The target was an HTH araC/xylS-type domain-containing protein from the Bacteroidota/Chlorobiota group.

Target sequence: MTIYQAEINRIKRNCYSNKSRINTVVEARRSIEHSFDKALTLNLLSHHCFTSKYHLLRLFKRYYGQTPTQYLTEKRISIAKELLTNGYNVTDTCYEIGIESPSSFSTLFKMHTGVTPSQ

Starting antibody Fv, with heavy (HC) and light (LC) chains each numbered sequentially: VH: DVQLQESGPSLVKPSQTLSLTCSVTGDSITSDYWSWIRKFPGNRLEYMGYVIDPSSSNYNPSLKSRISITRDTSKNQYYLDLNSVTTEDTATYYCANLTLEYWGQGTLVTVSA VL: DIVLTQSPATLSVTPGNSVSLSCRASQSIEDDLHWYQQKSHESPRLLIKYADELESGIPSRFRGRGRGTRFRLSINSVETEDFGMYFCQQEYSEISTFGGGTKLEIK

In silico complex, binder last:
């Protein structure tokens, strides 16, 4: 049994009566993982998961330790680091991770990594 | 580290609007969601409401249409406006994130003629 | 509205003894109940989330339990820094509510 499997089983045992809540959060996470390069908004995530923004925010933070926005940002930055290492320029990297503004990307990247994308 | 600081008047006259500002430092205001809470004399806590984004806020029904919570992402601040105050609105006001993990230090607002 | 009723209103204890505080909900809130401590002139401090999950940095002498409508906060071997107000809070509804508080004071 992997550490992942043990943690998932623990969550299920502790939250058995909340099965539909767990499914909602899993679907939101999957949407972020598969569509991080698109214009994902809290409106779209909450609509896709058939839940209110409030409900989604609290559940996601409970089970993943961060807001959906924080999770999406970390995913995008992780991918951006890989692309820049593989020779993508800043503009192409922005396009690939779904951030419309290179200046917004540079600020966000520096906030999360400590350096600008061109470094 | 996320830090929250309330600012605004400490004395407001009855029938006026109480306006408070919460300044957020250490993170972007768009990476979390934000609440106002107040504590009355006698140690009763009341959750006032929250703001998620410009189109999404929710308020305690006891405050009805008197309350507005808004944010300004360019200033990294969010605001409380409470209309038509009475002496019963005298309380210490706190800003906090949605899940109440981070709190400001609180600001006492007295409503008195 | 979900009403949280805390008892007792005041609890006097000699340091070193153990205490238990009660919070009762007017309807089932599953485990969506949290405990806060507030000392004079300080902001509330999260102690326990989701009925029994100890917040990081909180001493292990604090313990929460409960589910549904009945919840308790236990403090084993009370220390002098533990005196102050204790509040329960529910997150089951979109507009959260707090209990009336229990004052923990030196006997």
């Amino acid at each position: 049994m992997t550490i992942y499997q043990a943690e998932i089983n623990r969550i299920k045992r502790n939250c058995y009566s909340n099965k539909s809540r767990i499914n909602t959060v899993v679907e939101a996470r999957r949407s972020i993982e598969h569509s991080f390069d698109k214009a994902l908004t809290l409106n779209l995530l909450s609509h896709h998961c058939f839940t209110s923004k409030y409900h989604l925010l609290r559940l996601f933070k409970r089970y993943y330790g961060q807001t959906p926005t924080q999770y999406l940002t970390e995913k995008r930055i992780s991918i951006a680091k890989e692309l820049l290492t593989n020779g993508y320029n800043v503009t192409d990297t922005c396009y690939e991770i779904g951030i419309e503004s290179p200046s917004s990307f540079s600020t966000l990247f520096k906030m999360h990594t400590g350096v600008t994308p061109s470094q | 580290d996320v830090q929250l600081q309330e600012s605004g008047p400490s004395l407001v006259k009855p029938s006026q609007t109480l306006s408070l500002t919460c300044s957020v430092t250490g993170d972007s205001i768009t990476s979390d969601y934000w609440s106002w809470i107040r504590k009355f004399p006698g140690n009763r806590l009341e959750y006032m409401g929250y703001v998620i984004d410009p189109s999404s806020s929710n308020y305690n029904p006891s405050l009805k249409s008197r309350i507005s919570i808004t944010r300004d992402t360019s200033k990294n601040q969010y605001y409380l406006d409470l209309n038509s105050v009475t002496t019963e609105d005298t309380a210490t006001y706190y800003c906090a994130n949605l899940t109440l993990e981070y709190w400001g230090q609180g600001t006492l607002v007295t409503v008195s003629a | 509205d979900i009403v949280l009723t805390q008892s007792p209103a005041t609890l006097s204890v000699t340091p070193g003894n153990s205490v238990s505080l009660s919070c009762r909900a007017s309807q089932s809130i599953e485990d969506d109940l949290h405990w806060y401590q507030q000392k004079s002139h300080e902001s509330p401090r999260l102690l326990i989330k989701y009925a029994d999950e100890l917040e990081s940095g909180i001493p292990s002498r604090f313990r929460g339990r409960g589910r549904g409508t009945r919840f308790r906060l236990s403090i084993n071997s009370v220390e002098t820094e533990d005196f102050g107000m204790y509040f329960c809070q529910q997150e089951y509804s979109e507009i959260s509510t707090f209990g009336g508080g229990t004052k923990l004071e030196i006997k």

All structures and binding effects here are model predictions, and experiments might show otherwise.

## Design 1: LC 91

LC Glu91→Ser, in CDR-L3, was predicted to bind more tightly. The glutamate's salt bridge to target Arg58 became a hydrogen bond, and the serine's backbone bonded to target Tyr54. HC Thr99 and LC His34 also reached Arg58, suggesting that a shorter side chain let neighbors close in. This became the reference.

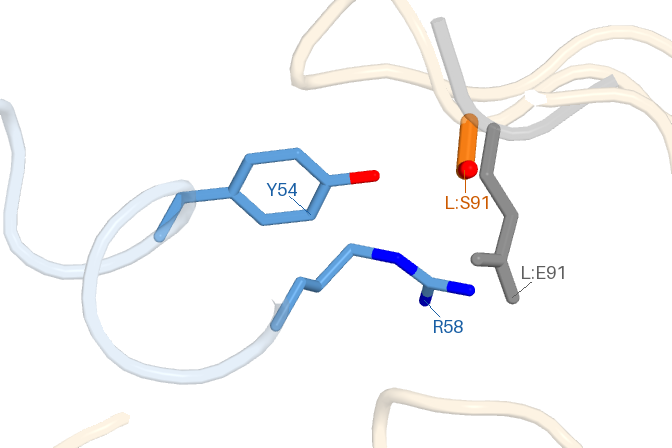
LC Glu91→Ser beside target Tyr54 and Arg58, with the old side chain gray, the new one orange and target residues blue. In every panel, a dashed line is a polar contact in that particular model; the text goes by what most predictions agree on, which may be fewer bonds.

## Design 2: HC 31 and 56

With HC Ser31→Tyr and HC Ser56→Asp, predicted affinity rose. The CDR-H1 tyrosine kept a backbone bond to target Thr67, spread over Thr69, Gln70 and Thr73, and hydrogen-bonded to His112. In CDR-H2, the aspartate turned a hydrogen bond with target Lys53 into a salt bridge. Either could explain the gain, and both entered the reference.

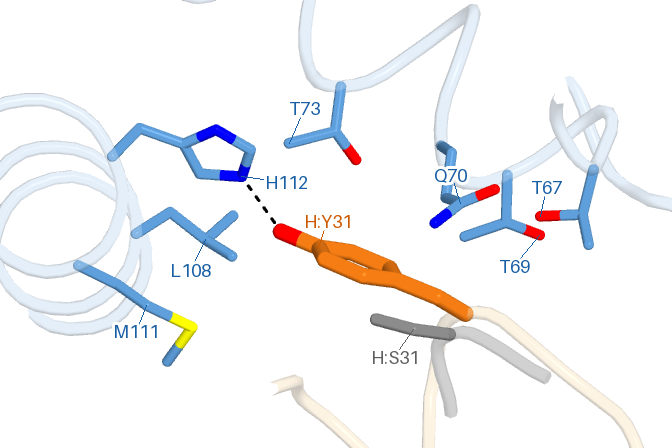
HC Ser31→Tyr with target Thr67, Thr69, Gln70, Thr73 and His112.

## Design 3: HC 50 and 97

HC Tyr50→Gln with HC Asn97→Asp was computed to be unfavorable. The glutamine still met target Tyr54, though without an aromatic ring, and the aspartate only grazed target Lys61, as the asparagine had. Contacts with target Lys53 and Lys61 were lost elsewhere, which may have contributed. The reference stayed.

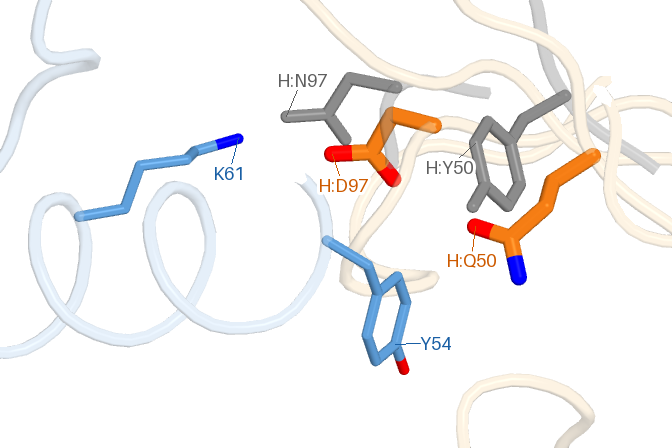
HC Tyr50→Gln and HC Asn97→Asp with target Tyr54 and Lys61.

## Design 4: LC 92

LC Tyr92→Lys left predicted affinity about the same. Both side chains merely brushed target His55, so this CDR-L3 position seemed peripheral. The lysine was not kept.

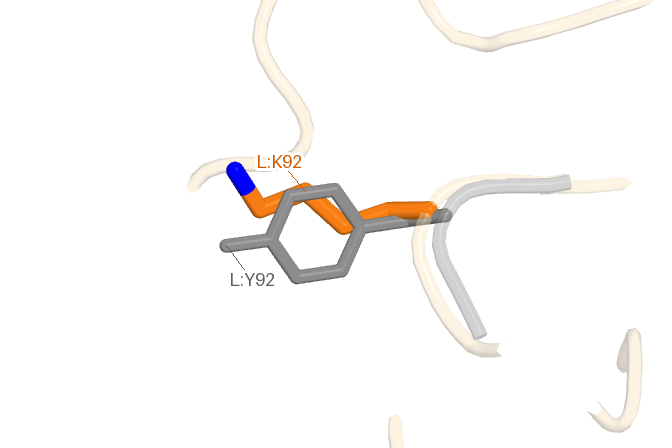
LC Tyr92→Lys, with no target residue near enough to draw.

## Design 5: HC 32, LC 32 and 34

Together, HC Asp32→Leu, LC Asp32→Trp and LC His34→Glu were expected to hurt greatly. The leucine gave up a salt bridge to target Lys61, and the glutamate did not replace the histidine's bond to target Arg58. The tryptophan traded a salt bridge with target Arg21 for contact with Arg58, Leu59 and Arg62. Added bulk apparently could not offset the lost polar pairing, and the set was dropped.

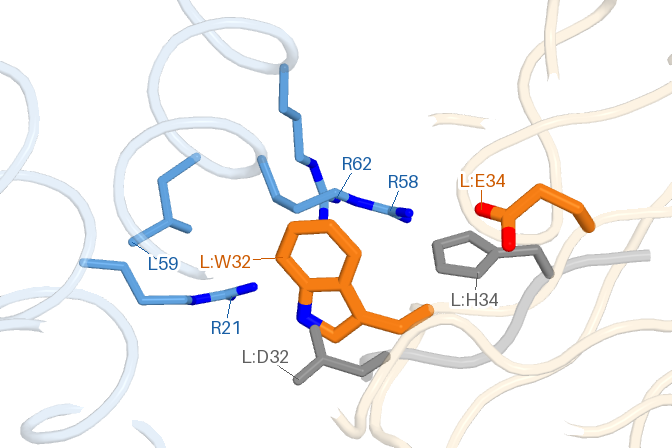
LC Asp32→Trp and LC His34→Glu with target Arg21, Arg58, Leu59 and Arg62.

## Design 6: HC 99

HC Thr99→Val, in CDR-H3, was computed to be neutral. The similarly shaped valine still rested on target Arg58 and exchanged a hydrogen bond to Lys61 for nonpolar contact, suggesting that the hydroxyl was dispensable. The reference kept threonine.

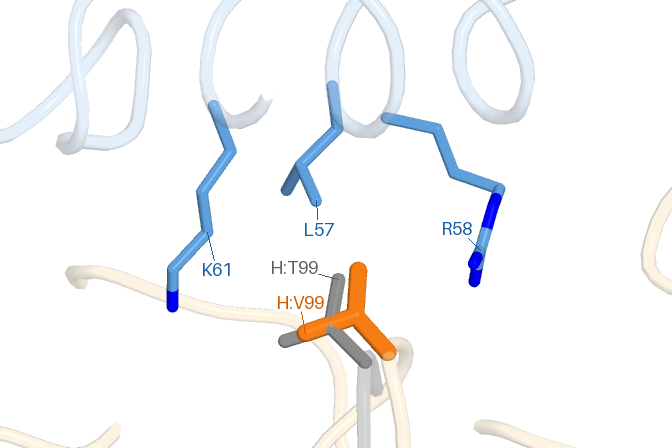
HC Thr99→Val with target Leu57, Arg58 and Lys61.

## Design 7: HC 31, LC 32 and 96

For HC Tyr31→His, LC Asp32→Met and LC Ser96→Gly, predicted affinity fell sharply. The binder could not be placed reliably, so new contacts were unknown. In the reference, which stood, the tyrosine covered the target's Thr69–Thr73 patch and the aspartate paired with Arg21, while the serine hardly reached Tyr54.

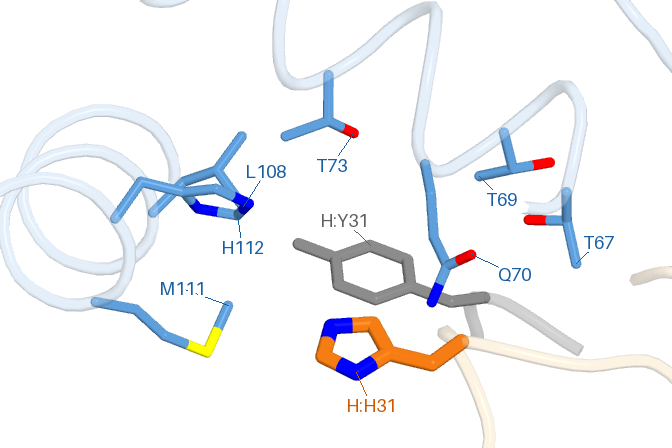
HC Tyr31→His with target Thr67, Thr69, Gln70, Thr73 and His112.

## Design 8: LC 31 and 92

LC Asp31→Glu with LC Tyr92→Lys was expected neither to help nor to hurt. The longer CDR-L1 acid kept salt bridges to target Arg21 and Arg62 and also lay against Arg62, while the lysine sat near the like-charged Arg21. Since the lysine alone had been neutral, the glutamate probably mattered little too. Neither was adopted here.

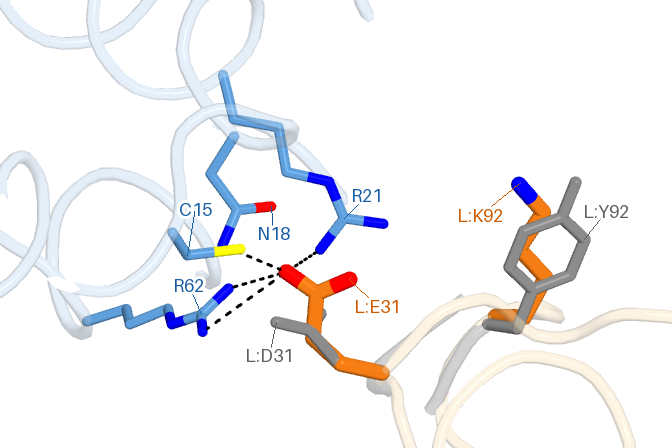
LC Asp31→Glu and LC Tyr92→Lys with target Asn18, Arg21 and Arg62.

## Design 9: HC 33 and 99, LC 50

The design with HC Tyr33→Lys, HC Thr99→Ser and LC Tyr50→His was predicted to bind far more weakly, with no dependable binding geometry. The HC tyrosine had contacted target Leu42, Lys53 and Leu57, the threonine Arg58 and Lys61, and the LC tyrosine Arg62. A lysine near target Lys53 may have been repelled, but its effect was not isolated. All were discarded.

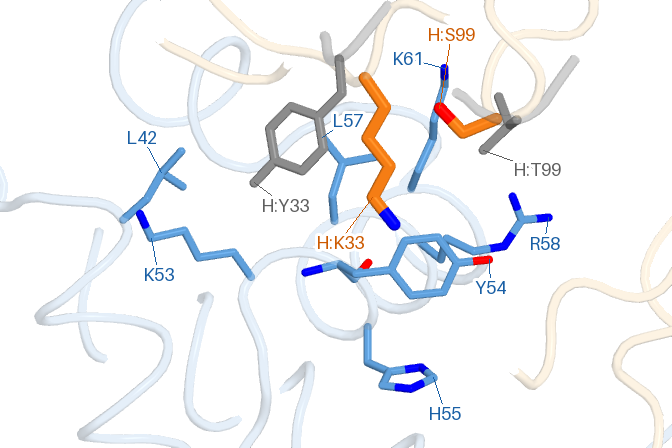
HC Tyr33→Lys and HC Thr99→Ser laid onto the earlier pose, with target Leu42, Lys53, Leu57, Arg58 and Lys61.

## Design 10: LC 32 and 94

LC Asp32→Tyr plus LC Glu94→Trp was computed to be strongly unfavorable and left the docking uncertain. The aspartate had paired with target Arg21, and the glutamate had bonded to Ser52 and leaned on Tyr54. Large neutral rings plausibly both crowded this basic surface and weakened attraction to it. The acids were retained.

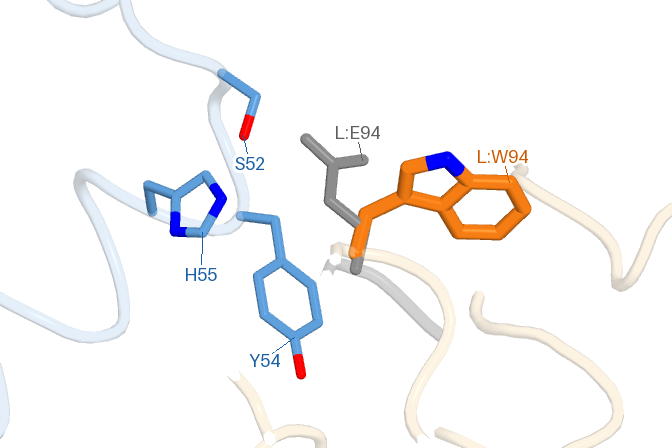
LC Glu94→Trp with target Ser52, Tyr54 and His55.

## Design 11: LC 91

LC Ser91→Tyr was expected to hurt. The backbone bond to target Tyr54 survived, but target Arg58 lost its hydrogen bonds to this position and LC His34, and its contact with HC Thr99, despite gaining a salt bridge from LC Asp32. As with the original glutamate, a larger side chain seemed to keep neighbors away. Serine remained.

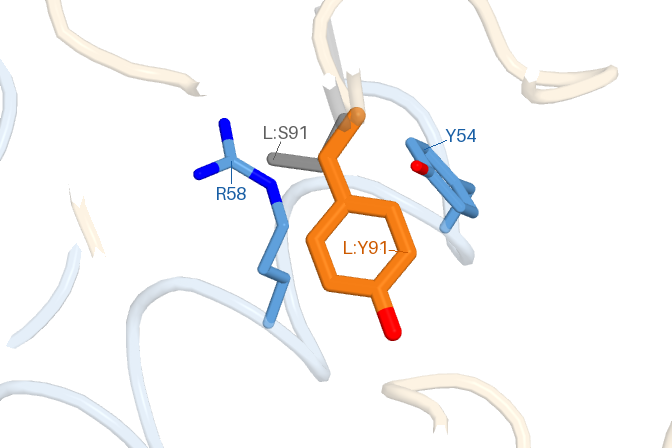
LC Ser91→Tyr with target Tyr54 and Arg58.

## Design 12: HC 101, LC 94

With HC Glu101→Val and LC Glu94→Ile, predicted affinity fell. The CDR-H3 valine lost the salt bridge to target Lys61, and the isoleucine stayed against target Tyr54 but could not bond to Ser52. Either missing carboxylate might have been responsible, and the reference held.

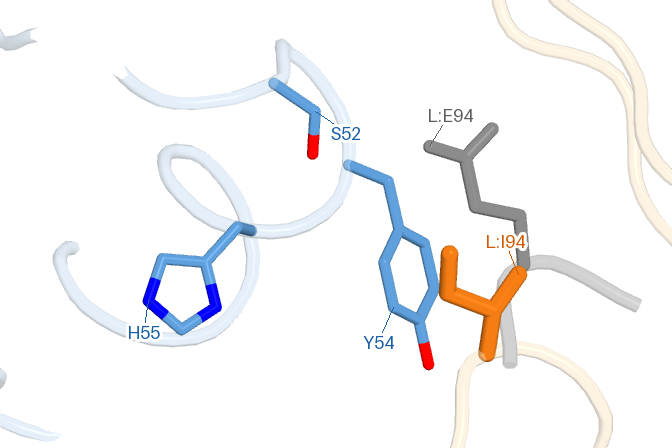
LC Glu94→Ile with target Ser52, Tyr54 and His55.

## Design 13: HC 32, LC 34 and 52

HC Asp32→Ser, LC His34→Leu and LC Asp52→Ala were together predicted to bind much more weakly. The salt bridge to target Lys61 and the histidine's bond to target Arg58 disappeared, while LC 52 had no lasting contact in either form. The same losses had accompanied Design 5, suggesting that at least one mattered. Nothing was carried forward.

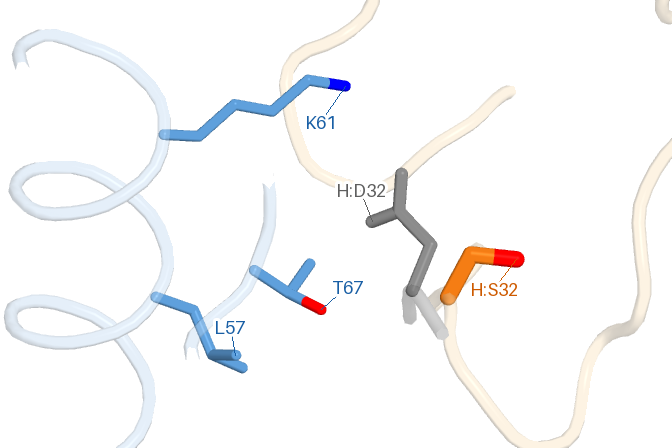
HC Asp32→Ser with target Leu57, Lys61 and Thr67.

## Design 14: LC 50, 91 and 92

Combining LC Tyr50→Asn, LC Ser91→Gly and LC Tyr92→His was expected to hurt badly. The asparagine lost touch with target Arg62, the glycine let go of Tyr54 and Arg58, and the histidine made no stable contact. The binder shifted, with HC Tyr33 moving from target Lys53 to Thr69, perhaps because its LC grip had loosened. The reference was unchanged.

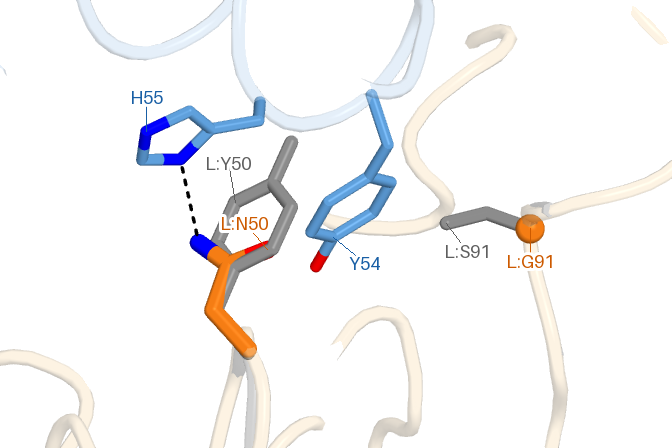
LC Ser91→Gly and LC Tyr50→Asn with target Tyr54 and His55, the old binder laid onto the new pose.

## Design 15: HC 97, LC 50 and 92

HC Asn97→Phe, LC Tyr50→Lys and LC Tyr92→Ser were computed to be highly unfavorable, and no trustworthy complex emerged. HC 97 and LC 92 had been marginal contacts, but LC Tyr50, in CDR-L2, had rested on target Arg62. Repulsion of the lysine was one possible cause, crowding by the phenylalanine another. The set was rejected.

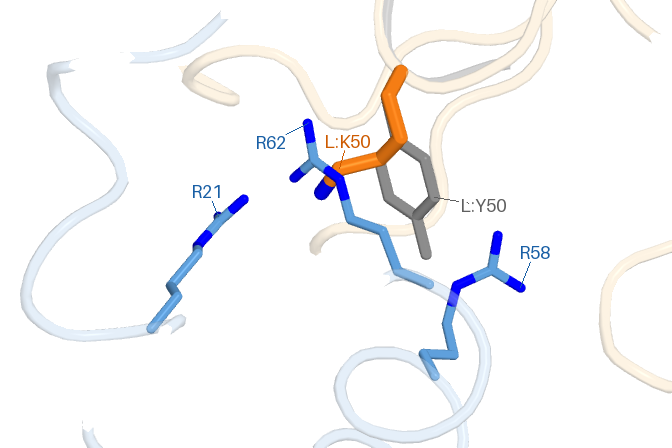
LC Tyr50→Lys laid onto the earlier pose, with target Arg21, Arg58 and Arg62.

## Design 16: HC 31 and 33, LC 32

After HC Tyr31→Val, HC Tyr33→Phe and LC Asp32→Arg, predicted affinity fell steeply and the binding mode was unresolved. The valine removed the ring near target Thr69 and Gln70, the phenylalanine lacked the hydroxyl that had bonded to target Lys53's backbone, and the arginine reversed the charge facing target Arg21. Blame could not be apportioned, and none was kept.

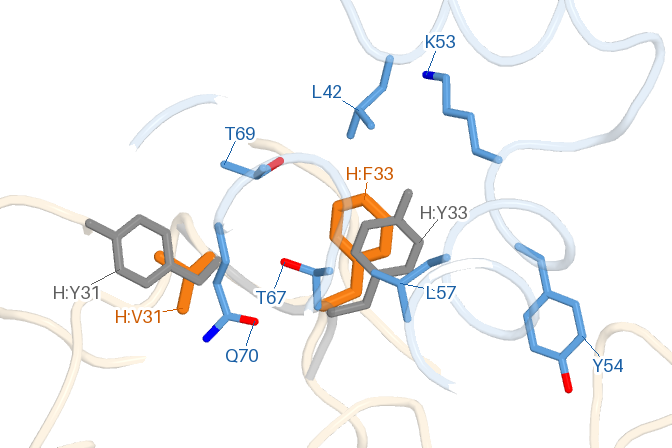
HC Tyr31→Val and HC Tyr33→Phe laid onto the earlier pose, with target Lys53, Leu57, Thr69 and Gln70.

## Design 17: HC 32 and 33, LC 50

The design carrying HC Asp32→Gln, HC Tyr33→Leu and LC Tyr50→Phe was predicted to bind more weakly. The glutamine reduced the salt bridge with target Lys61 to a hydrogen bond. The leucine kept target Leu57 but lost Leu42 and Lys53, while the phenylalanine preserved contact with Arg62. The HC changes thus seemed likelier causes, and the reference stood.

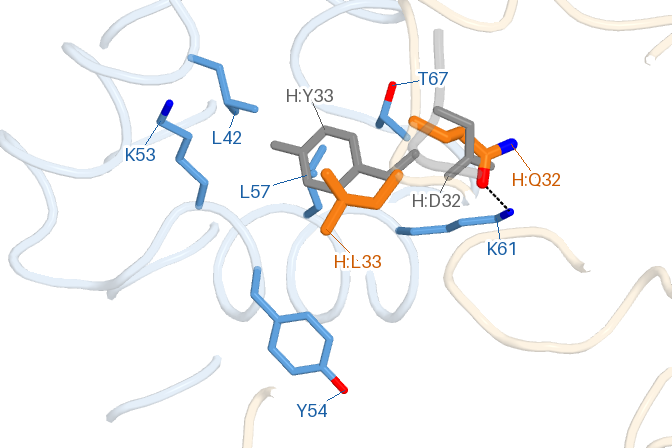
HC Tyr33→Leu and HC Asp32→Gln with target Leu42, Lys53, Leu57 and Lys61.

## Design 18: HC 33, LC 31 and 91

HC Tyr33→Gly, LC Asp31→Glu and LC Ser91→Asp were together expected to help. The aspartate formed a salt bridge with target Arg58 and kept the backbone bond to Tyr54, although LC His34's bond to Arg58 was lost. The glutamate behaved as in Design 8.

The glycine surrendered nearly all the tyrosine's contacts, but HC Ile52 gained target Tyr54 and Leu57, and HC Asp53 paired with target Lys53, possibly because space had opened. HC Tyr31 lost contact with target Thr73 and His112. No mutation could be credited alone, and all entered the reference.

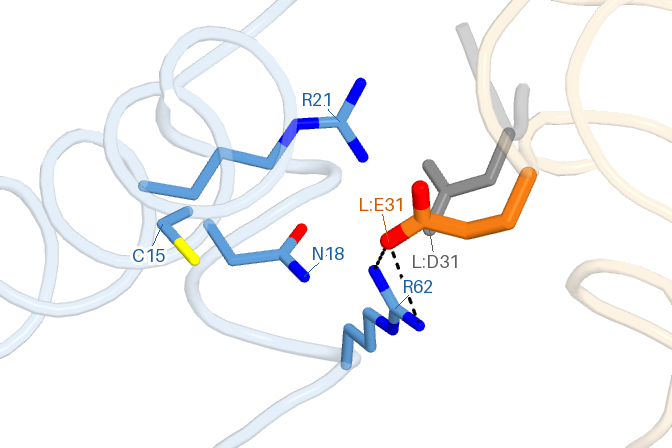
LC Asp31→Glu with target Asn18, Arg21 and Arg62.

## What the predictions favored

Design 18 was the best overall, predicted to bind far more tightly than the start, with a moderately confident interface. It carried HC Ser31→Tyr, HC Tyr33→Gly, HC Ser56→Asp, LC Asp31→Glu and LC Glu91→Asp.

Final sequence: VH: DVQLQESGPSLVKPSQTLSLTCSVTGDSITYDGWSWIRKFPGNRLEYMGYVIDPSDSNYNPSLKSRISITRDTSKNQYYLDLNSVTTEDTATYYCANLTLEYWGQGTLVTVSA VL: DIVLTQSPATLSVTPGNSVSLSCRASQSIEEDLHWYQQKSHESPRLLIKYADELESGIPSRFRGRGRGTRFRLSINSVETEDFGMYFCQQDYSEISTFGGGTKLEIK

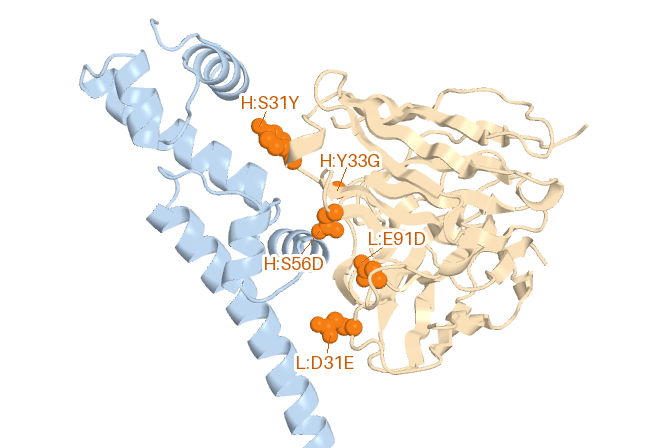
The final complex, with the target pale blue, the binder pale orange and side chains that differ from the start as orange spheres.

The predictions favored acids facing the target's basic, mostly helical surface: LC 30, 31 and 32 toward Arg21, LC 31 and 53 toward Arg62, LC 32 and 91 toward Arg58, HC 32 and 101 toward Lys61, and HC 53 and 56 near Lys53. At LC 91, a short polar side chain, serine or aspartate, appeared to fit best.

Target Tyr54 and Leu57 formed a hydrophobic center, covered by HC Tyr50, Ile52 and Leu98, with LC Glu94 bonding to target Ser52 alongside. The best designs also kept aromatic rings at HC 31, against target Thr69 and Gln70, and at LC 50, against target Arg62. HC 33 did not need its ring in the final combination, and LC 92 and HC 99 tolerated the single changes tried.

The predictions disfavored bulk at LC 91, replacing the acids at HC 32, LC 32 or LC 94, and positive charge at HC 33, LC 32 or LC 50. Only the first of these warnings rested on an isolated mutation; the others came from combinations and were less certain.